# Shaping a minibinder against an Mce-associated membrane protein

The target is an Mce-associated membrane protein from Thermomonosporaceae.

Target sequence: MQFRKCVGPLMLMGLVAACGSRADSGGFHPSGQAGAGGSAAASADASGASDASGRQTPGPGAPAPRTPQSALAGYRTYQLAYERAYKNNDPSVLNAVAVDPMLAKVTRDINDVRSQGFSWHFHNVLSPKVQGASPDGSSVVILDCVLTLRSYKFDATTGKRLGLWRGGSVQYQAIMRYSDDTWKISEATEGGKC

Starting minibinder sequence: HEEEEEAVEKLFQKIIKLMKKNGNSGAFEAFVKLYKKYKNSDESIEDFIEKLVEFFSKNSDDFDDELIRLMVKFVELLNKLEEEEEEEEEEQ

Co-folded model of the target and the binder:
Amino acid sequence: MQFRKCVGPLMLMGLVAACGSRADSGGFHPSGQAGAGGSAAASADASGASDASGRQTPGPGAPAPRTPQSALAGYRTYQLAYERAYKNNDPSVLNAVAVDPMLAKVTRDINDVRSQGFSWHFHNVLSPKVQGASPDGSSVVILDCVLTLRSYKFDATTGKRLGLWRGGSVQYQAIMRYSDDTWKISEATEGGKC
Amino acid sequence: HEEEEEAVEKLFQKIIKLMKKNGNSGAFEAFVKLYKKYKNSDESIEDFIEKLVEFFSKNSDDFDDELIRLMVKFVELLNKLEEEEEEEEEEQ
Repeated sequence: MQFRKCVGPLMLMGLVAACGSRADSGGFHPSGQAGAGGSAAASADASGASDASGRQTPGPGAPAPRTPQSALAGYRTYQLAYERAYKNNDPSVLNAVAVDPMLAKVTRDINDVRSQGFSWHFHNVLSPKVQGASPDGSSVVILDCVLTLRSYKFDATTGKRLGLWRGGSVQYQAIMRYSDDTWKISEATEGGKC
Repeated sequence: HEEEEEAVEKLFQKIIKLMKKNGNSGAFEAFVKLYKKYKNSDESIEDFIEKLVEFFSKNSDDFDDELIRLMVKFVELLNKLEEEEEEEEEEQ
């Protein structure tokens, strides 16, 4: 009658290992950071894109405009910071461009890679489009086809190249939220190949 | 290798034709320069692909969906050629 109480220890590594070790011919999936905690629902499916007439990010230090075009720029800034954070094993650069749950997820993923003694170098090619915005202008949904052309795994201590993945494409839905006078990614969901 | 190299050349021509049609003149010039250097020198395919990825990262904001798709196919074909060359070297 106590068989069910032993399930806890089995769930420690078995569930995580099943997610990480089964499907990998190569291990790293740089476009696959779409949150397990991310909502697949496009909660910002309102028609708010009507004011996307192009107030772009002003100079440094000024608040970003509350526009879909500014959110799109914030998304591109996040994606560049994301590549840098993995390259340098430094998730702290993400604090300016992401919020939870996305920030916590990607921070944990980078720290896991760092703890294994690796770093990942890659470039993502983006083709994002605004899908919609919330009525109050505080969130924007972005659709993208994210292409990882190549990724390289390095030993973080020696700098020796350990592996190569030739990449692929994935449909990517991001939710940008306005926070601290700027646009930050809060959630993302992967679809199929583009 | 000859069939794949011919396919690379055909896809290169298709890409530059689309770049001209779309008015991507700066990207057109840079892409042609990268490809000609690769074809006319001893540059490795790995080095060419790295430069191509950097070029694409810098310019893809200006590309329409069709051009992006063709560029993806181009990189995929080059990756296949690189993999085959690595296999031949290891068989020595």

All structures and outcomes here are computed predictions, and none has been checked by experiment.

## Helix 3 and the target's strands

The first variant, Val53Ile in the binder's helix 3, is predicted to stabilize the complex. The starting design cannot be placed reliably on the target, whereas Ile53 now rests against the target's Leu149 and Arg150. The extra carbon probably helps it reach that surface. This variant becomes the baseline, the design on which further swaps are made.

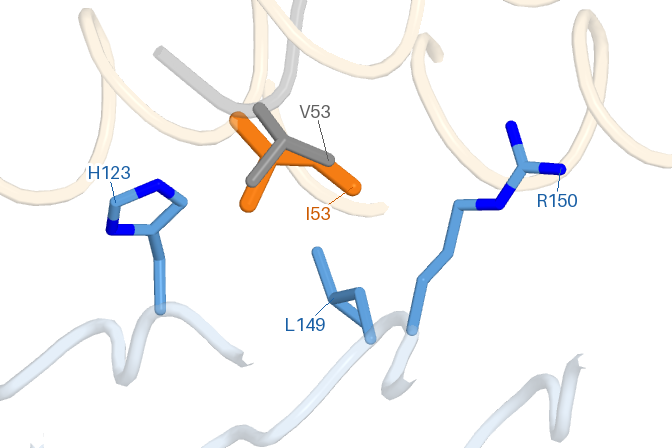
Val53Ile beside target His123, Leu149 and Arg150, with the old side chain gray, the new one orange and target residues blue. Only one of the repeated predictions is pictured each time, with dashes for its possible hydrogen bonds; the discussion ignores those that don't recur across predictions.

With Glu50Phe, a turn earlier in the helix, the modelled interface improves greatly. The glutamate only grazed the target's Tyr152, while the phenylalanine lies against both Tyr152 and Phe154, an aromatic patch that presumably suits a ring better than a charge. The binder also shifts, giving up contacts with target Arg76, Asn124 and Leu126 as its Glu46 meets target Leu164 and its Phe56 and Ser57 meet target His123. The swap is kept.

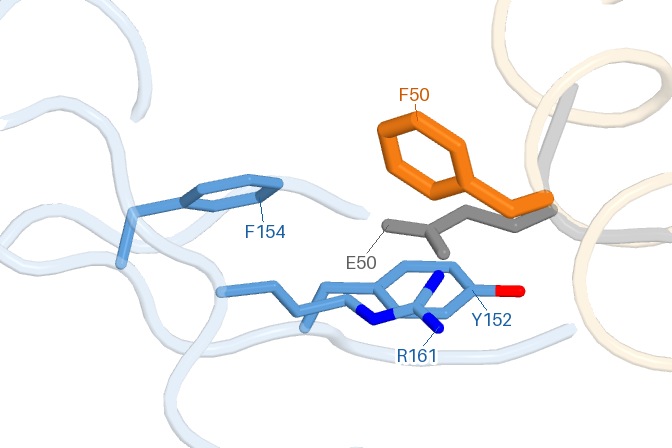
Glu50Phe near target Tyr152, Phe154 and Arg161, with the old binder laid onto the new pose.

Pairing Phe48Leu with Ser57Gly, both in helix 3, is expected to give a much weaker binder. Glycine loses most of the serine's contact with target His123. Position 48 has no lasting target contact either way, so any effect there may run through the binder's own fold. This variant cannot separate the two, and both are dropped.

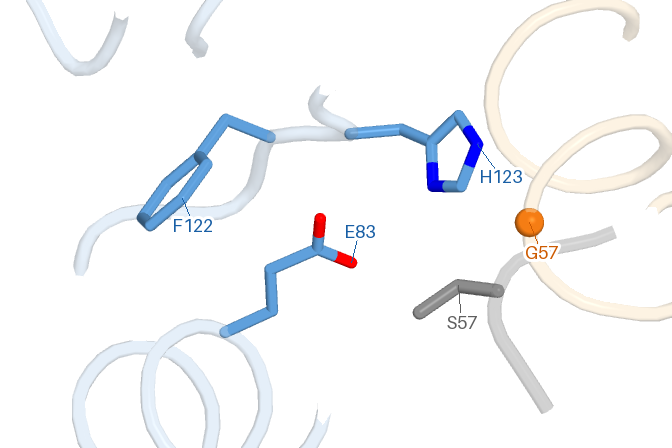
Ser57Gly with target Glu83, Phe122 and His123.

## Helix 4 along the target

Val72Ala, in helix 4, is predicted to destabilize the complex. Valine touches the target's Val125 and Leu147, but alanine reaches only Leu147. The pose moves and binder Phe56 comes off target His123, suggesting that the valine's bulk helps seat both helices.

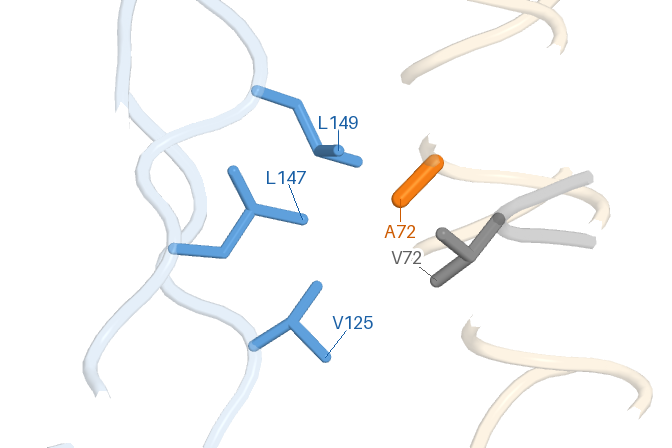
Val72Ala with target Val125, Leu147 and Leu149.

Further along helix 4, Asn79Arg and Glu86Ala together make the modelled interface deteriorate sharply. In the baseline, Asn79 hydrogen-bonds to target Arg150 and Glu86 forms a salt bridge with target Arg166; the variant has no dependable docking. Adding a positive charge and removing a negative one beside these arginines could each contribute.

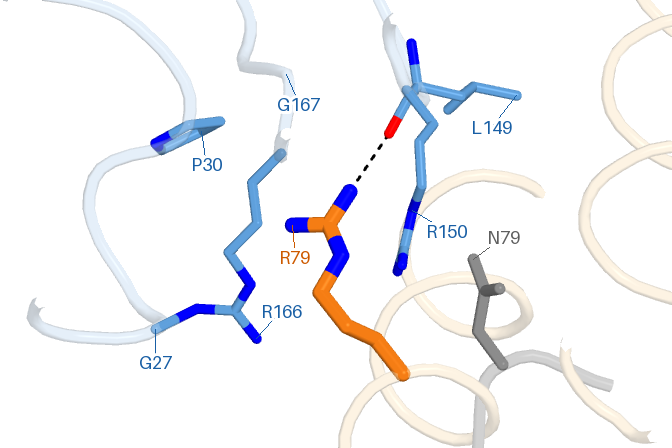
Asn79Arg with nearby target residues, including Leu149, Arg150 and Arg166.

## The polar and aromatic contacts of helix 3

Ser60Gln leaves the modelled interface about as good as before. The serine hardly reaches target His123, while glutamine leans on it and makes a hydrogen bond. That gain may be offset by the cost of ordering and desolvating a longer polar side chain. The baseline keeps serine.

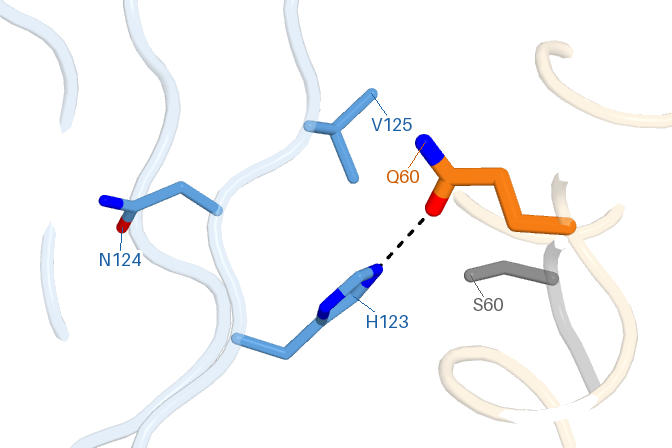
Ser60Gln with target His123, Asn124 and Val125.

The variant carrying Glu46Met and Glu54Gln is expected to be a far weaker binder. Glu46 pairs with target Arg161 and rests on Leu164, and Glu54 pairs with target Lys87. With both acids neutralized, no convincing pose emerges. Charge pairing along helix 3 seems to matter, though neither bridge is tested alone.

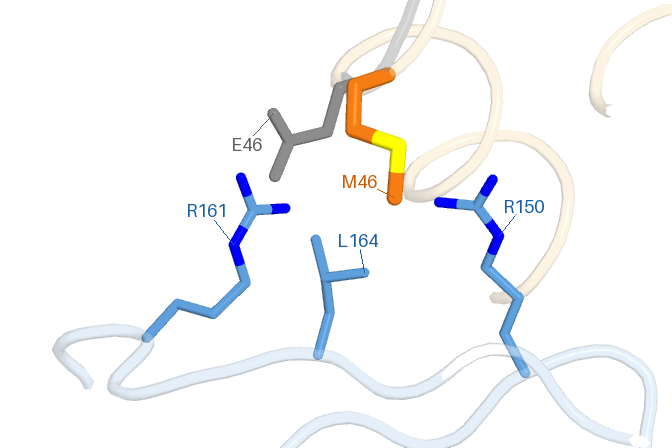
Glu46Met near target Arg150, Arg161 and Leu164, with the variant laid onto the earlier design's pose.

Combining Phe50Tyr with Glu83Val in helix 4 is predicted to leave the complex about equally stable. Tyrosine keeps the ring contacts and adds hydrogen bonds with target His121 and, through backbone, Tyr152. Valine still touches target Arg166 but cannot form the glutamate's salt bridge, and binder Glu46 slips off target Leu164. Gains and losses may cancel, or all may be small. Neither swap is retained.

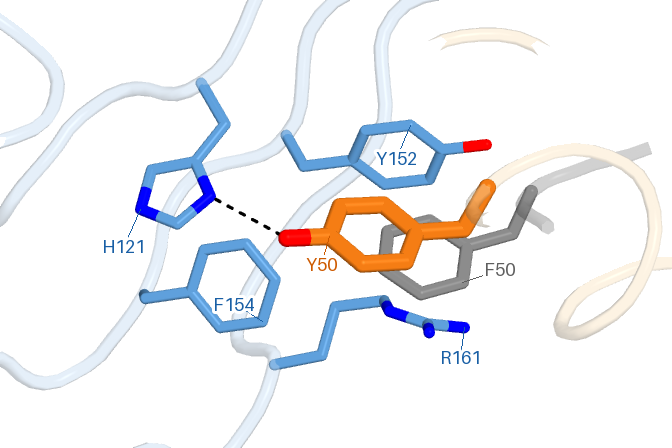
Phe50Tyr with target His121, Tyr152, Phe154 and Arg161.

When Glu46Asp and Ile53Leu come together, the modelled interface deteriorates markedly. Aspartate loses target Leu164 but keeps the bridge to Arg161, adding another to Arg150 and a hydrogen bond to Tyr152. Leucine extends the isoleucine's contacts to target His123 and Tyr152, and binder Val75 gains target Leu149. These richer contacts do not explain the result.

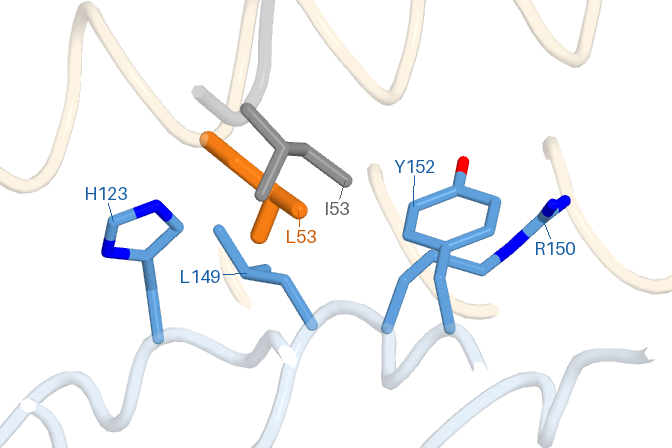
Ile53Leu with target His123, Leu149, Arg150 and Tyr152.

Phe50Leu alone is predicted to destabilize the complex severely. Without the ring against target Tyr152 and Phe154, the binder has no well-defined position. Since the tyrosine-bearing variant held up, this site appears to need a broad aromatic face rather than just a hydrophobic group.

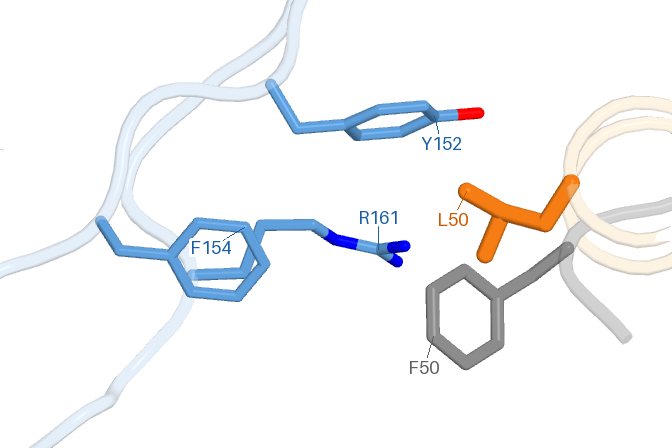
Phe50Leu with target Tyr152, Phe154 and Arg161.

## The target's arginines and the patch around Val125

Glu82Gln, in helix 4, is expected to make a weaker binder. The glutamate bridges target Arg150 and Arg166, whereas glutamine only hydrogen-bonds to Arg150. The two side chains are nearly the same shape, which points to charge as the cause. A new hydrogen bond from binder Ser57 to target His123 does not make up the difference.

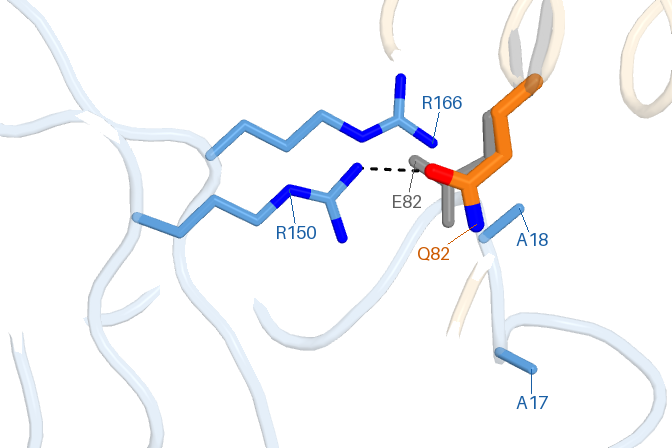
Glu82Gln near target Arg150 and Arg166, with the old binder laid onto the new pose.

With Val72Tyr, the modelled interface deteriorates badly. Tyrosine keeps target Leu147 but loses Val125, and the binder repositions. Its Ile53 and Ser57 make new contacts with target His123, and its Ile68 with target Val125, but its Phe50, Phe56 and Glu46 part from target Phe154, His123 and Leu164, respectively. Taken with the alanine result, this suggests a site sized for something close to valine.

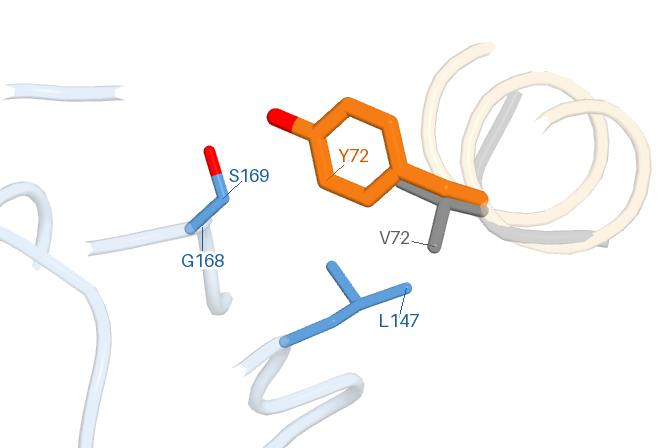
Val72Tyr near target Leu147, Gly168 and Ser169, with the old binder laid onto the new pose.

In helix 3, Asp47Phe is predicted to destabilize the complex. The aspartate's salt bridge to target Arg161 disappears, and the ring finds no consistent partner. The bridge from binder Glu83 to target Arg166 also goes. An aromatic side chain apparently pays only where there is a surface to receive it.

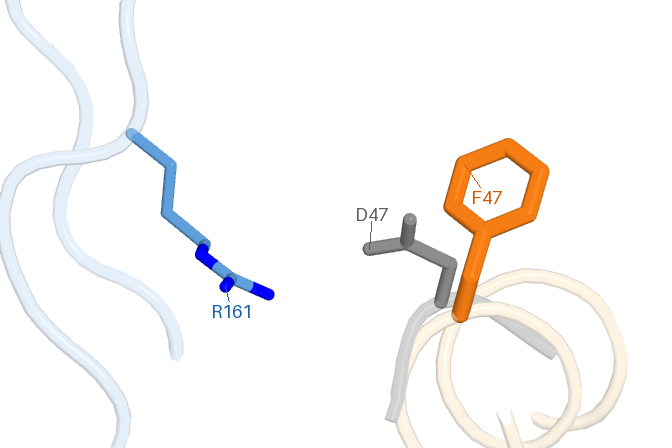
Asp47Phe with target Arg161.

Asp47Gly plus Glu82Arg is expected to yield a much weaker binder. The swaps remove acids that paired with target Arg161, Arg150 and Arg166, and the binder can no longer be docked with confidence. Arg82 would probably be repelled by the target's arginines, and glycine may loosen helix 3, but their shares are unknown.

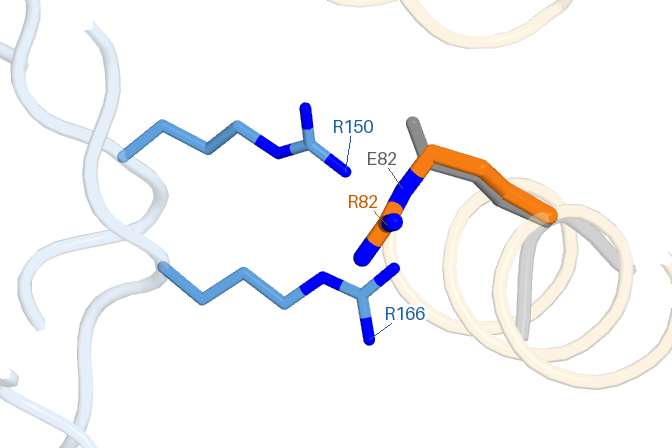
Glu82Arg near target Arg150 and Arg166, with the variant laid onto the earlier design's pose.

## Around the target's His123, Leu149 and Arg150

Together, Phe50Ala and Phe56Lys are predicted to destabilize the complex greatly. In the baseline, Phe50 covers target Tyr152 and Phe154, and Phe56 sits among target His123, Val125 and Leu149. Losing both rings from helix 3 leaves no trustworthy pose. Leucine at position 50 already did that alone, so this says little about lysine at 56.

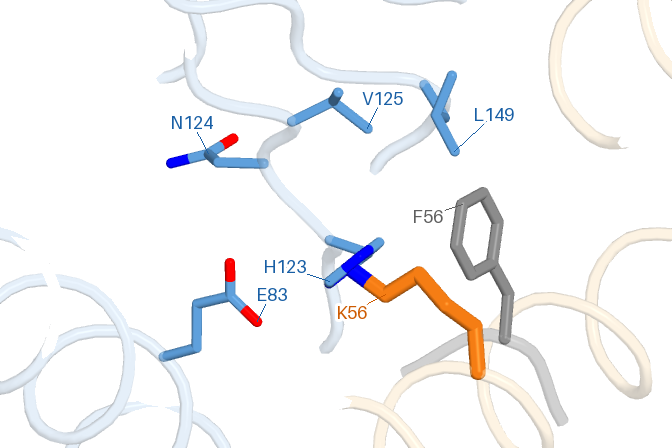
Phe56Lys near target His123, Val125 and Leu149, with the variant laid onto the earlier design's pose.

With Asp61Ala in helix 3 and Asn79Ile in helix 4, the modelled interface improves substantially. Asp61 only brushed target Leu80, and alanine makes no persistent contact. Ile79 trades the asparagine's hydrogen bond for packing against target Arg150. Binder Val75 gains target Leu149, although binder Ile49 leaves Arg150 and binder Glu82 loses its bridge to Arg166. Isoleucine may suit the arginine's nonpolar stem, and alanine may steady the helix, but neither effect is isolated. Both swaps enter the baseline.

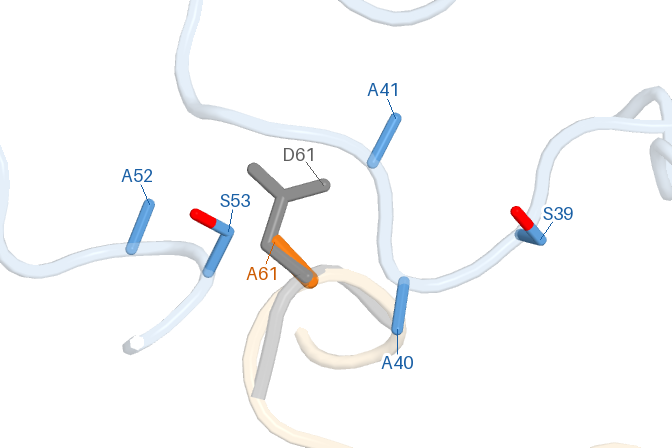
Asp61Ala near target Ser39, Ala40, Ala41, Ala52 and Ser53, with the old binder laid onto the new pose.

Ser57Gly, now on its own, is expected to bind about as well as this baseline. The serine's hydrogen bond to the target's Glu83 and most of its contact with target His123 are lost at little apparent cost. That casts suspicion on Phe48Leu in the earlier pair, though the baseline has since changed. Serine stays.

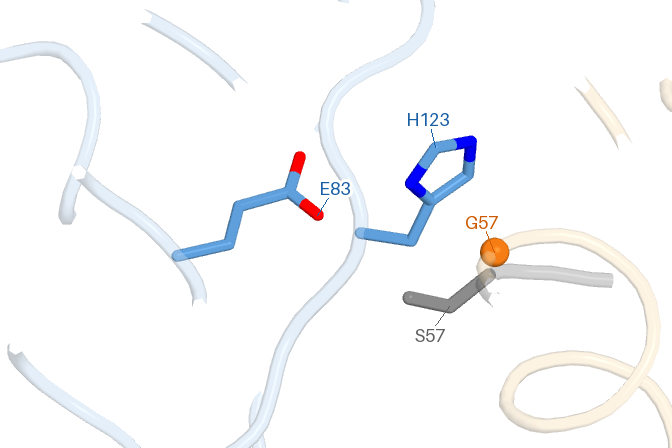
Ser57Gly with target Glu83 and His123.

Next door, Phe56Val is predicted to destabilize the complex. The ring spans target His123, Val125 and Leu149, while valine only skims His123 and the pose changes. Valine is probably too short to fill this patch, and the swap is not kept.

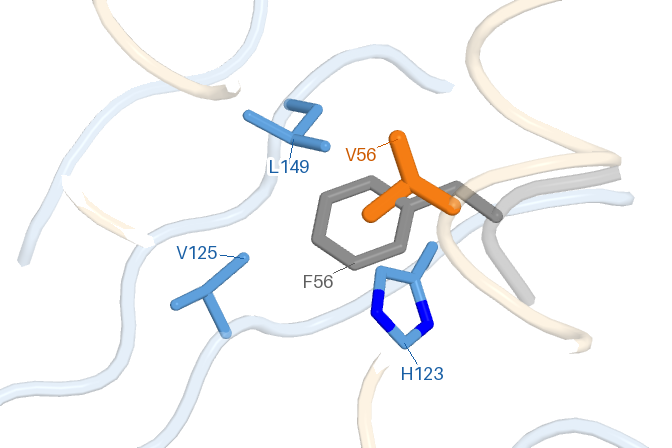
Phe56Val with target His123, Val125 and Leu149.

## The interface as a whole

The best design carries Glu50Phe, Val53Ile, Asp61Ala and Asn79Ile. It has a confidently modelled interface and is expected to be a far stronger binder than the starting design.

Final sequence: HEEEEEAVEKLFQKIIKLMKKNGNSGAFEAFVKLYKKYKNSDESIEDFIFKLIEFFSKNSADFDDELIRLMVKFVELLIKLEEEEEEEEEEQ

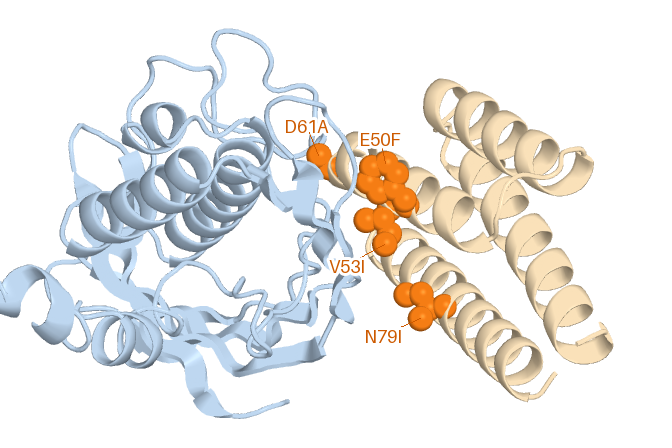
The whole final complex, with the target pale blue, the binder pale orange and side chains that differ from the start as orange spheres.

The predictions favor a nonpolar face built from the binder's helices 3 and 4. Position 50 wants an aromatic ring against target Tyr152 and Phe154, and position 56 a large side chain such as phenylalanine over target His123, Val125 and Leu149. Isoleucine suits position 53, where it ends up against target Tyr152. On helix 4, Val72 and Val75 meet target Val125 and Leu149, and Ile79 lies on target Arg150, although its benefit is seen only together with Ala61.

Around that face, the predictions favor acids opposite the target's basic residues: binder Glu46 and Asp47 toward Arg161, Glu54 toward Lys87, Glu82 toward Arg150 and Glu83 toward Arg166. Single swaps support this most directly at 47 and 82, while polar contacts from 57 and 60 seem to count for little. The modelling argues against neutralizing those key acids, placing positive charge near the target's arginines, removing the rings at 50 or 56, or making position 72 much smaller or larger than valine.